The site on this DUF2019 domain-containing protein posed a problem of mixed chemistry. Its mostly helical surface set aromatic rings and leucines beside histidines, threonines and charged groups, so a binder had to cover nonpolar patches without stranding the polar atoms between them. The binder here was a nanobody (VHH). All structures were computed, and each effect came from comparing predicted interfaces, not from measurement.

Target sequence: MTKRLEISRTEIEEKFLQHSVQHGVLYVNGDYKKANKLHKELHNLYNHAKEQREEELFSEMLDNPDEYVKLWAAIFTLKSKPDIAENILKKLSTNSKVKMTASATLHLWKEGKLELLL

Starting nanobody: QVQLQESGGGLVQAGGSLRLSCTTSGLTISFFNMSWFRQAPGEEREFVGAISSNGGSTDYADSVKGRFTISRDNAKNTFYLQMNSLKTEDTAVYYCAAAVFLFDSEGRWYAYWGQGTQVTVSS

Predicted starting complex, target first:
């Protein structure tokens, strides 16, 4: 029986905020290899939160003023609270620095392919 | 339904040129990073190159740098691979693929794939 190392809700939150912003900055700057690494870290944080039944922390961040944080929070909230997350993504898709990514995310969600972002 | 379809493959002499197109239906390619992959018989699928959704940032495999150019025409919803100075080792089936974030040589996060077009380079 192998125990996973538990991380606190606060640590999940701190790493999520850091990695979502870093991912956004790297992606916009065209540093896609580093952005891919941050996507893998975000994937791992999402799974830790799910295993610890703490995924509500992502929906609590939908009001964060940073658009990169809003984007990732919405991605990670879509399955649990689709109406709220869709509304945030629709707003981001009209006028934000992440509008193309928000539009693509909504498209994947409509097609049942969201798991490719999680 | 989303479909990606490659065209422009065929037989070409070594040193020649070929241009592949990827046309899409049901997908607005301006929202996606687009990539080319290729697979030769008996080989694993290999990343060729990619172009970002947001402005023409590109990346290429070392084996094709300087010979291949990726471009997109978002108004025509079409994605291209220009292949110059072709070598026999470029012989493969070429695939286009679409992803949200990734220039990923691993292929894990590509949501949509084309069916492939054969490129054969003869000596």
């Amino acid at each position: 029986m192998t125990k996973r190392l538990e991380i606190s809700r606060t640590e999940i939150e701190e790493k999520f905020l850091q990695h979502s912003v870093q991912h956004g900055v790297l992606y916009v700057n065209g540093d896609y290899k580093k952005a891919n690494k941050l996507h893998k870290e975000l994937h791992n944080l999402y799974n830790h939160a799910k295993e610890q039944r703490e995924e509500e922390l992502f929906s609590e961040m939908l009001d964060n003023p940073d658009e990169y944080v809003k984007l990732w929070a919405a991605i990670f909230t879509l399955k649990s609270k689709p109406d709220i997350a869709e509304n945030i993504l629709k707003k981001l898709s009209t006028n934000s620095k992440v509008k193309m990514t928000a539009s693509a995310t909504l498209h994947l969600w409509k097609e049942g392919k969201l798991e490719l972002l999680l | 339904q989303v479909q990606l379809q490659e065209s422009g493959g065929g037989l070409v002499q070594a040193g020649g040129s070929l241009r592949l197109s990827c046309t899409t239906s049901g997908l607005t390619i301006s929202f996606f990073n687009m990539s080319w992959f290729r697979q030769a018989p008996g080989e694993e699928r290999e990343f060729v190159g990619a172009i970002s959704s947001n402005g023409g940032s590109t990346d290429y495999a070392d084996s094709v740098k300087g010979r291949f150019t990726i471009s997109r025409d978002n108004a025509k919803n079409t994605f291209y691979l220009q292949m110059n100075s072709l070598k026999t080792e470029d012989t493969a089936v070429y695939y286009c693929a679409a992803a949200v974030f990734l220039f990923d040589s691993e292929g894990r996060w590509y949501a949509y794939w084309g069916q492939g077009t054969q490129v054969t380079v003869s000596s």

Numbering ran sequentially along each chain, not by an antibody scheme. All three binding loops touched the target in the starting model: CDR1 lay mainly along target M100 to L108, CDR2 met target Y32, and CDR3 reached from target H23, Y27 and H39 across to K113 and L117. Each round mutated the baseline, the best design up to that point, and was compared with it.

## Round 1: F101P

According to the prediction, F101P made the binder worse at holding the target. In CDR3, F101 had rested among target H23, Y27, H39, W72, T101 and L117. The proline variant could not be placed reliably, so its contacts were unknown. Proline offers less surface and restricts the backbone, and either could have unsettled the loop. The starting design remained the baseline.

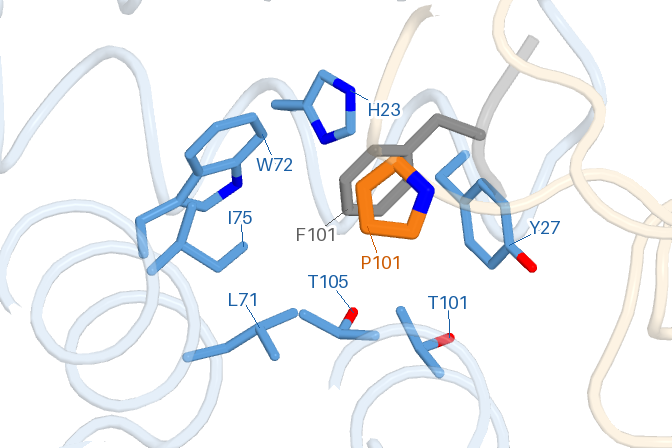
F101P beside target H23, Y27, W72 and T101, with the old side chain gray, the new one orange and target residues blue. The close-ups each come from a single predicted structure, whose polar contacts are dashed; only those that persist from model to model count as bonds in the text.

## Round 2: Y110Q+Y112N

For Y110Q+Y112N, the computed consequence was that binding worsened. Of these CDR3 tyrosines, Y110 had only grazed target L116, while Y112 lay against target H107 and K113. No dependable arrangement emerged with the two amides. Losing the Y112 ring seemed the likelier cause, although the mutations were not separated. Neither was kept.

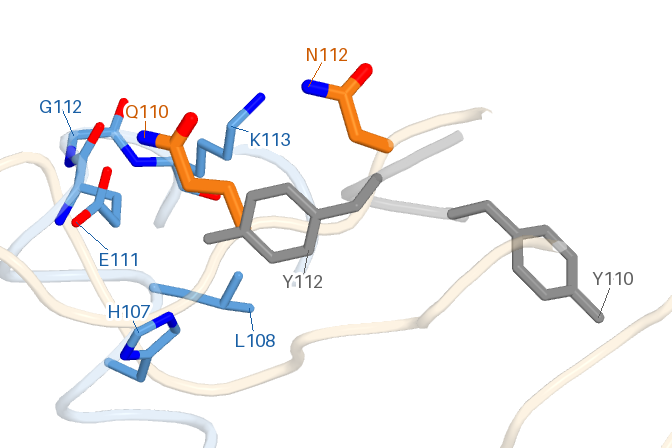
Y110Q+Y112N laid onto the baseline pose, near target H107, L108, E111 and K113.

## Round 3: F101G+F103I

Predicted binding by the F101G+F103I variant trailed that of the baseline. Glycine removed the broadly packed F101 side chain, and isoleucine replaced the CDR3 ring that had leaned on target Y32. The resulting complex was too uncertain to read. Lost aromatic surface and a more flexible loop were both plausible costs, and the pair was dropped.

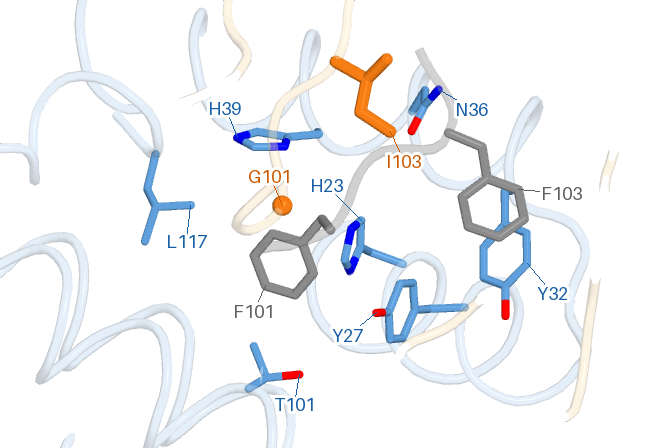
F101G+F103I overlaid on the baseline pose, with target H23, Y27, Y32 and H39.

## Round 4: F101D+D104L

The prediction had F101D+D104L weakening the binder's hold on the target. In CDR3, D104 had merely brushed target N36, whereas F101 sat among target rings such as Y27 and W72. Aspartate there would probably have shed water with little compensation, but no trustworthy pose was available to check this, and the leucine's share was unknown. The baseline stood.

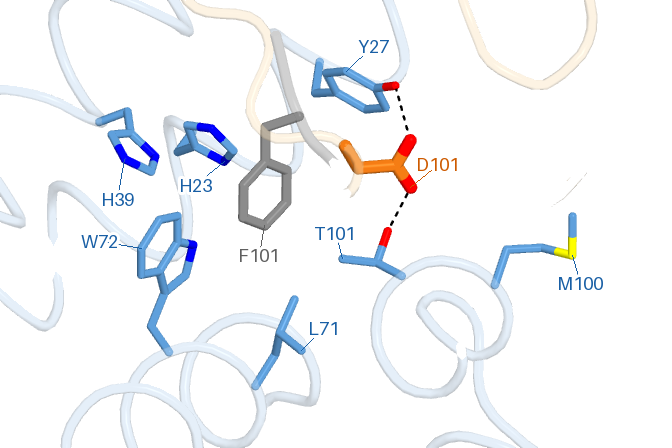
F101D among target H23, Y27, H39 and W72.

## Round 5: F32P

With F32P, modelled binding worsened. The F32 ring in CDR1 had covered target A104, H107 and L108, neighbours on one helical face. The variant had no well-defined position on the target and was discarded. Proline probably could not span that patch, and may also have bent the loop.

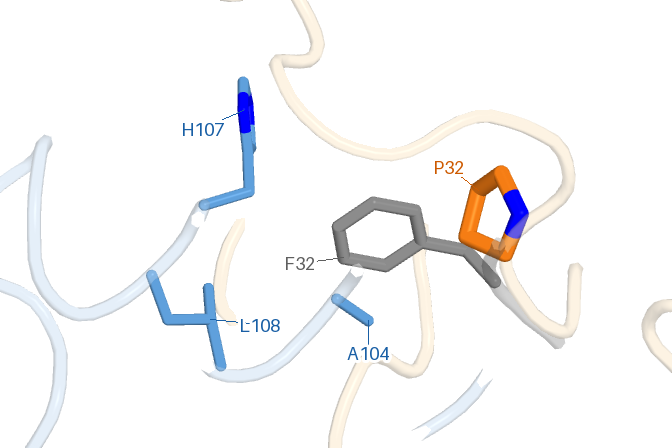
F32P superimposed on the baseline pose, facing target A104, H107 and L108.

## Round 6: S30T+R108I

The S30T+R108I variant fell behind the baseline in predicted binding. S30 in CDR1 had only skimmed target M100, and R108 in CDR3 made similarly faint contact with target H43 and L116. These slight contacts did not explain the loss, and the variant gave no reliable pose to inspect. Both mutations were set aside.

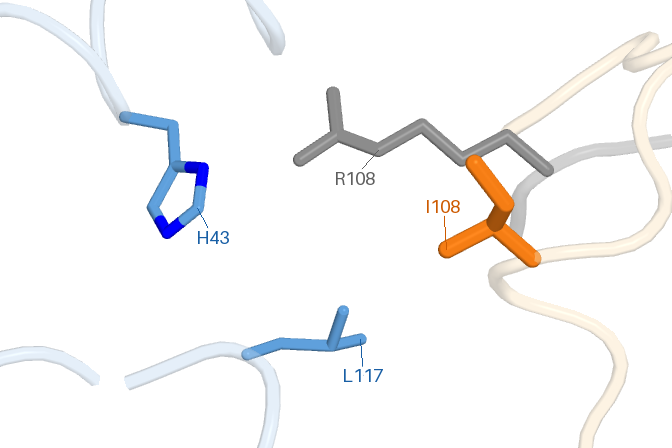
R108I near target H43 and L117.

## Round 7: F32N

F32N was predicted to leave the binder less able to hold the target. A short amide replaced the CDR1 ring over target A104, H107 and L108, and the binder's placement became uncertain. Asparagine lacks proline's backbone constraint, so loss of the ring's packing offered the simplest explanation for both substitutions. F32 stayed.

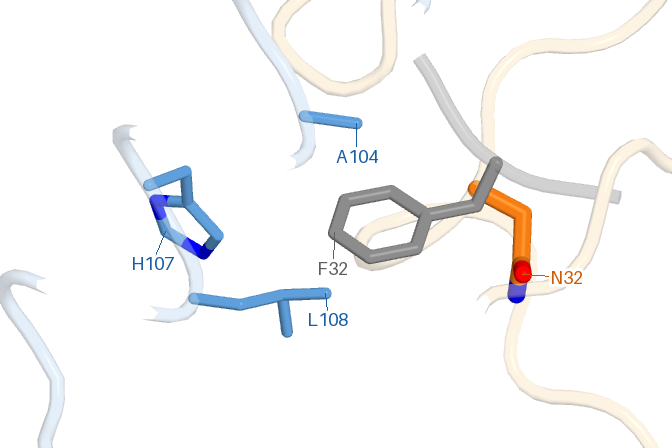
F32N beside target A104, H107 and L108.

## Round 8: F101E

The computed effect of F101E was that binding worsened. Glutamate brought a charge to the CDR3 position surrounded by target Y27, H39, W72 and L117, and no credible complex resulted. Like proline, glycine and aspartate, it lacked a sizeable hydrophobic group to extend into this pocket, which suggested a shared cause. It was not retained.

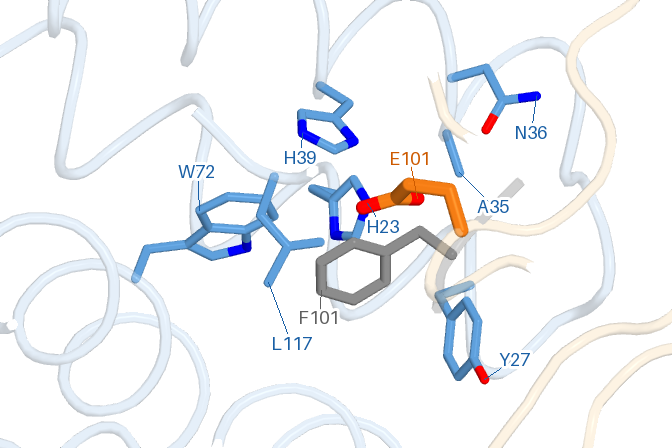
F101E with target H23, Y27, H39, W72 and L117.

## Round 9: F32R

Expected binding by the F32R variant fell short of the baseline's. Its contacts could not be assigned with confidence. Arginine had the length that proline and asparagine lacked, so reach alone appeared insufficient at this CDR1 position. Target A104, H107 and L108 seemed to prefer a flat, uncharged ring, and the baseline kept one.

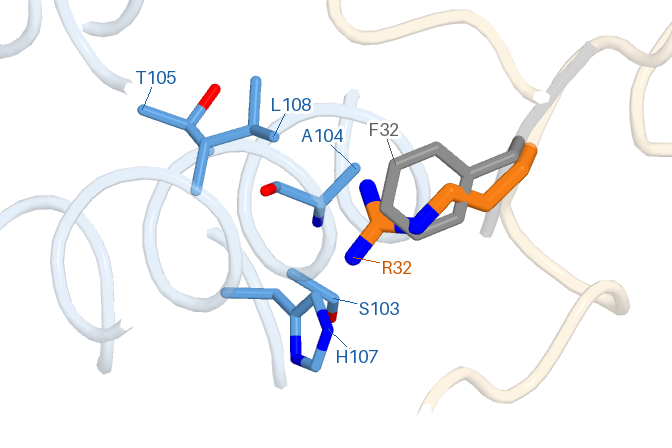
F32R laid onto the baseline pose, alongside target A104, H107 and L108.

## Round 10: G26D+Y112G

According to the prediction, G26D+Y112G loosened the binder's hold. G26 in CDR1 had scarcely reached target H107, while Y112 in CDR3 rested on target H107 and K113. The variant's pose was unresolved, and it was dropped. Removal of the Y112 ring was again a reasonable suspect, though the added charge could also have mattered.

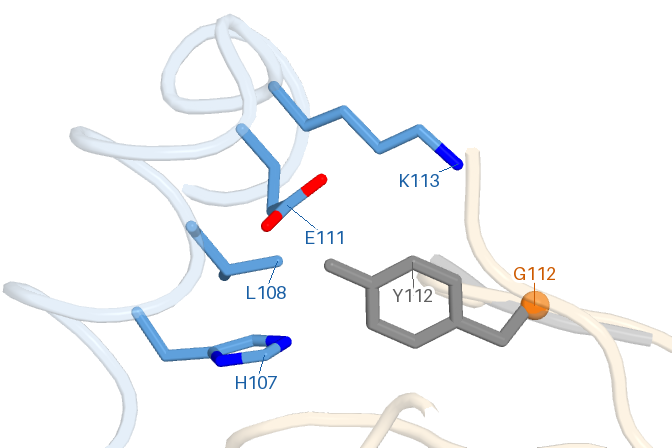
Y112G near target H107, L108, E111 and K113.

## Round 11: G26H+S53N

For G26H+S53N, the predicted consequence was that binding improved greatly. In CDR2, S53 had made only glancing contact with target Y27 and M100. N53 hydrogen-bonded to target Y27 and T101 and packed against M100. Binder N54 also gained contact with target Y27, and binder L102 with target H39.

The longer amide apparently reached two hydroxyl-bearing residues that serine could not engage. H26 in CDR1 still only grazed target H107, so the contacts pointed toward S53N without isolating it. Both mutations entered the baseline.

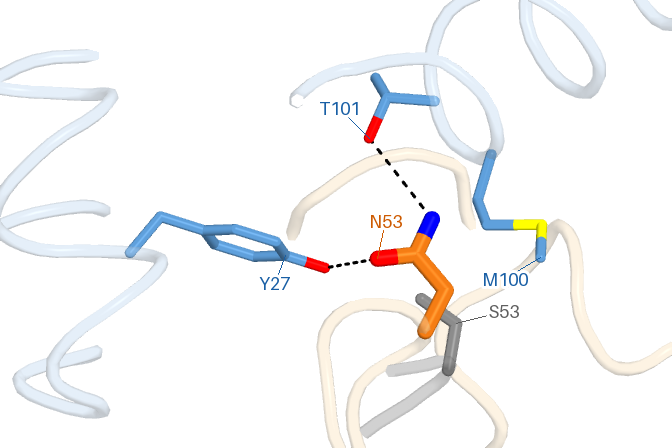
S53N with target Y27, M100 and T101.

## Round 12: D104T

Predicted binding by the D104T variant resembled that of the baseline. Either side chain only brushed target N36, suggesting that this CDR3 charge contributed little. Elsewhere, binder N53 and F101 gained some packing while binder F31 and F32 lost some, with no clear net effect. D104 was retained.

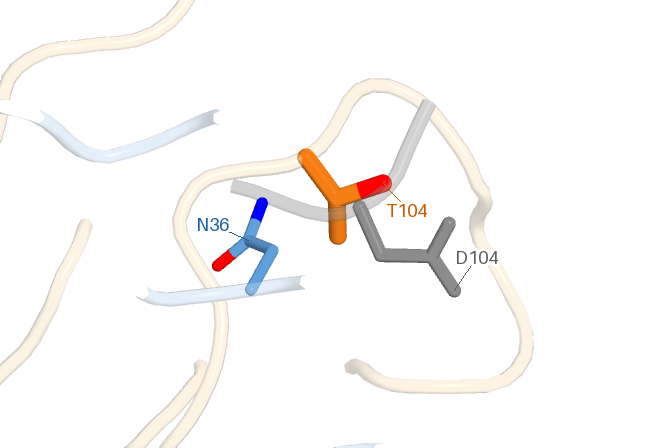
D104T next to target N36.

## Round 13: V100W+F101L

V100W+F101L was predicted to make the binder better at holding the target. In CDR3, V100 had touched target A104, L108 and L117. W100 kept these, extended to target H39, W72, I75, T105, L114 and L118, and hydrogen-bonded to T105. The indole seemed to suit a roomy hydrophobic recess containing a polar partner.

L101 preserved packing on target H23, Y27, H39, W72 and T101, giving up the contacts with L71 and I75 that F101 had in this baseline. An aromatic ring was thus dispensable at binder position 101, at least beside W100. In CDR2, S57 gained a hydrogen bond to the target G30 backbone, while S52 lost its bond to target Y32. The pair was carried forward, with the credit undivided.

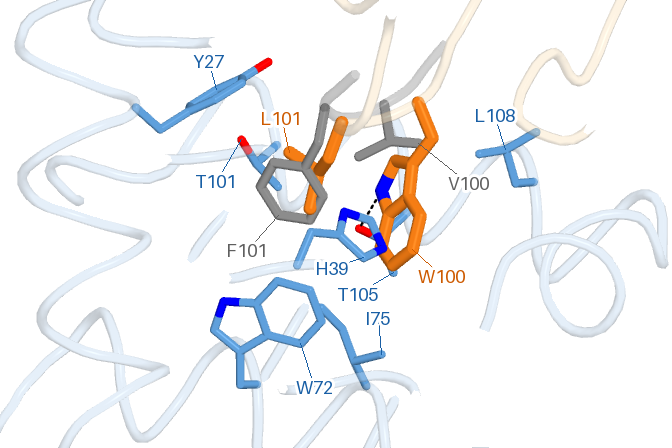
V100W+F101L among target Y27, H39, W72, I75, T105 and L108.

## Round 14: N33F+N53R

With N33F+N53R, computed binding worsened sharply. N33 in CDR1 had hydrogen-bonded to target Y27, and F33 exchanged that bond for packing on target Y27 and Y32. N53 in CDR2 was only lightly engaged in this baseline, whereas R53 bonded to target Y27 and T101 and lay against M100.

However, the hydrogen bonds from binder S57 to target G30 and binder A111 to target K113 disappeared, as did packing of binder L101 on target H23. Two bulkier residues around target Y27 may have shifted the whole binder. The pair was rejected.

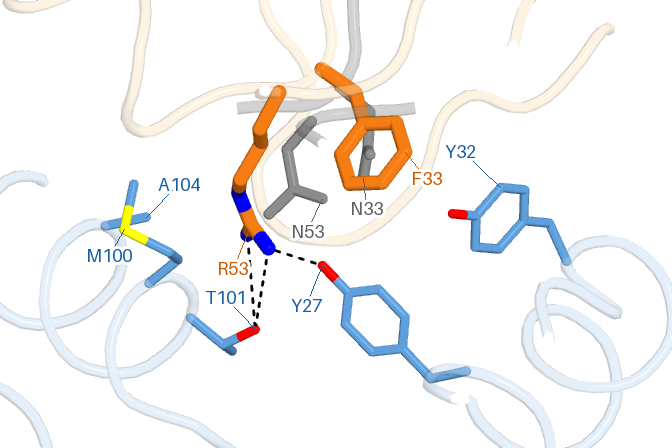
N33F+N53R near target Y27, Y32, M100 and T101.

## Round 15: S52E+Y112R

Modelled binding by the S52E+Y112R variant lagged far behind the baseline's. In CDR2, S52 had packed against target Y32, but E52 just skimmed target G30. In CDR3, Y112 had hydrogen-bonded to target H107 and E111 while covering both, along with L108 and K113. R112 formed a salt bridge with target E111 and kept packing only on K113.

The same three outlying contacts were lost as in the previous round. The new charge pair apparently did not repay the lost fit, although either mutation could have been responsible. Neither was adopted.

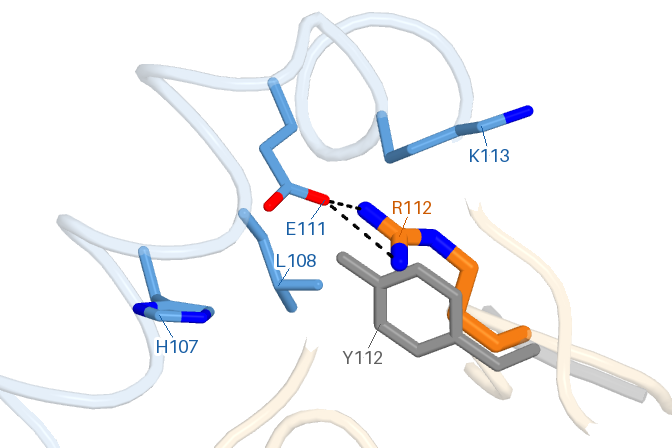
Y112R with target H107, L108, E111 and K113.

## Round 16: H26Q+R108Y

According to the prediction, H26Q+R108Y left the binder no better or worse at holding the target. Q26 in CDR1 grazed target H107 as histidine had. R108 in CDR3 had hydrogen-bonded to the target L116 backbone, whereas Y108 found no consistent partner, and binder W100 lost contact with target W72. Neither interaction seemed essential. The baseline was unchanged.

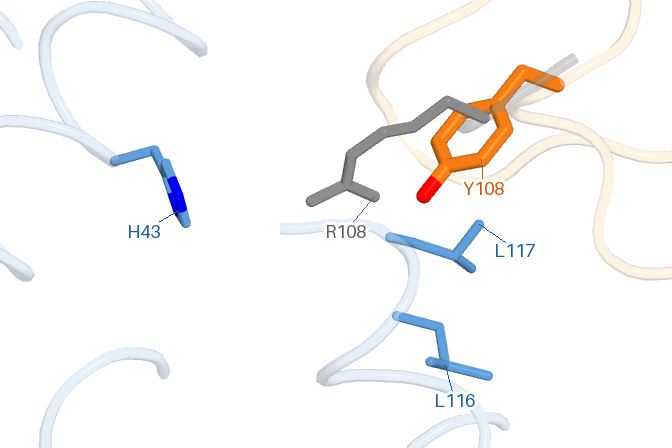
R108Y near target H43, L116 and L117.

## Round 17: S52M

For S52M, the computed result was that binding improved by a wide margin. Serine at this CDR2 position had touched only target Y32, while methionine lay against target Y27, G30 and Y32. Its flexible, nonpolar chain probably fitted the tyrosine rings in a way that short serine and charged glutamate could not.

Neighbouring binder N53 gained packing on target Y27 and M100 and recovered its hydrogen bond to T101. These gains seemed to outweigh the loss of binder S57's contacts with target G30 and Y32, and binder W100's with target W72. S52M, tested alone, joined the baseline.

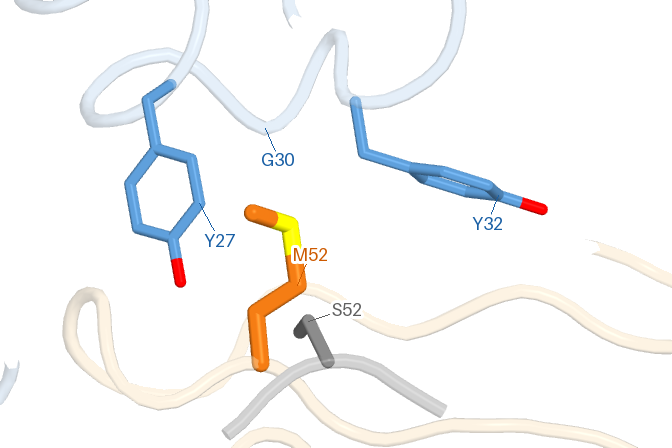
S52M beside target Y27, G30 and Y32.

## Round 18: F31Y+F32Y

Predicted binding by the F31Y+F32Y variant was close to the baseline's. In CDR1, Y31 covered target M100, S103 and A104 just as phenylalanine had. Binder Y32 stayed on target A104 and L108 and traded packing on H107 for a hydrogen bond. Keeping the rings apparently preserved the fit, while the hydroxyls added no clear benefit. Both phenylalanines remained.

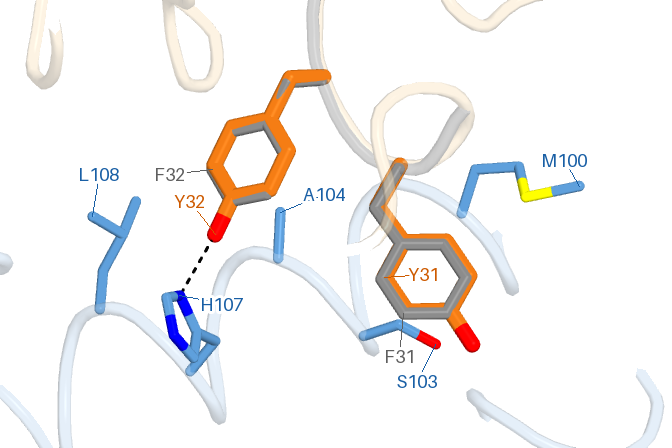
F31Y+F32Y along target M100, S103, A104, H107 and L108.

## The resulting design

The best design was the round 17 baseline, carrying G26H+S52M+S53N+V100W+F101L. Its predicted binding was far better than the start's, and its interface was modelled with confidence.

Final nanobody: QVQLQESGGGLVQAGGSLRLSCTTSHLTISFFNMSWFRQAPGEEREFVGAIMNNGGSTDYADSVKGRFTISRDNAKNTFYLQMNSLKTEDTAVYYCAAAWLLFDSEGRWYAYWGQGTQVTVSS

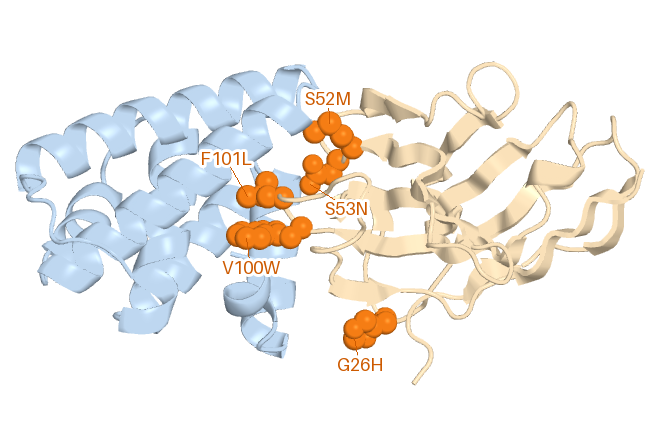
The whole final complex, with the target pale blue, the binder pale orange and side chains that differ from the start as orange spheres.

## What the target asked of a binder

The predictions favored a hydrophobic CDR3 core, with tryptophan at binder position 100 filling the recess and bonding to target T105, paired with leucine at 101. Around target Y27 and Y32, they favored a flexible nonpolar chain at binder position 52 and compact hydrogen-bonding amides at 33 and 53. Aromatic rings covered the flank near target A104 and H107: phenylalanine or tyrosine at binder positions 31 and 32, and tyrosine at 112. Binder positions 26 and 104 appeared peripheral.

The changes to avoid, on the same computed evidence, were proline, asparagine or arginine at binder position 32 and proline or glutamate at 101. Paired mutations also cautioned, less directly, against glycine or aspartate at 101, losing the ring at 112, an acid at 52, and enlarging 33 and 53 together. Added hydrogen bonds or a salt bridge did not rescue predicted binding when the surrounding fit was lost.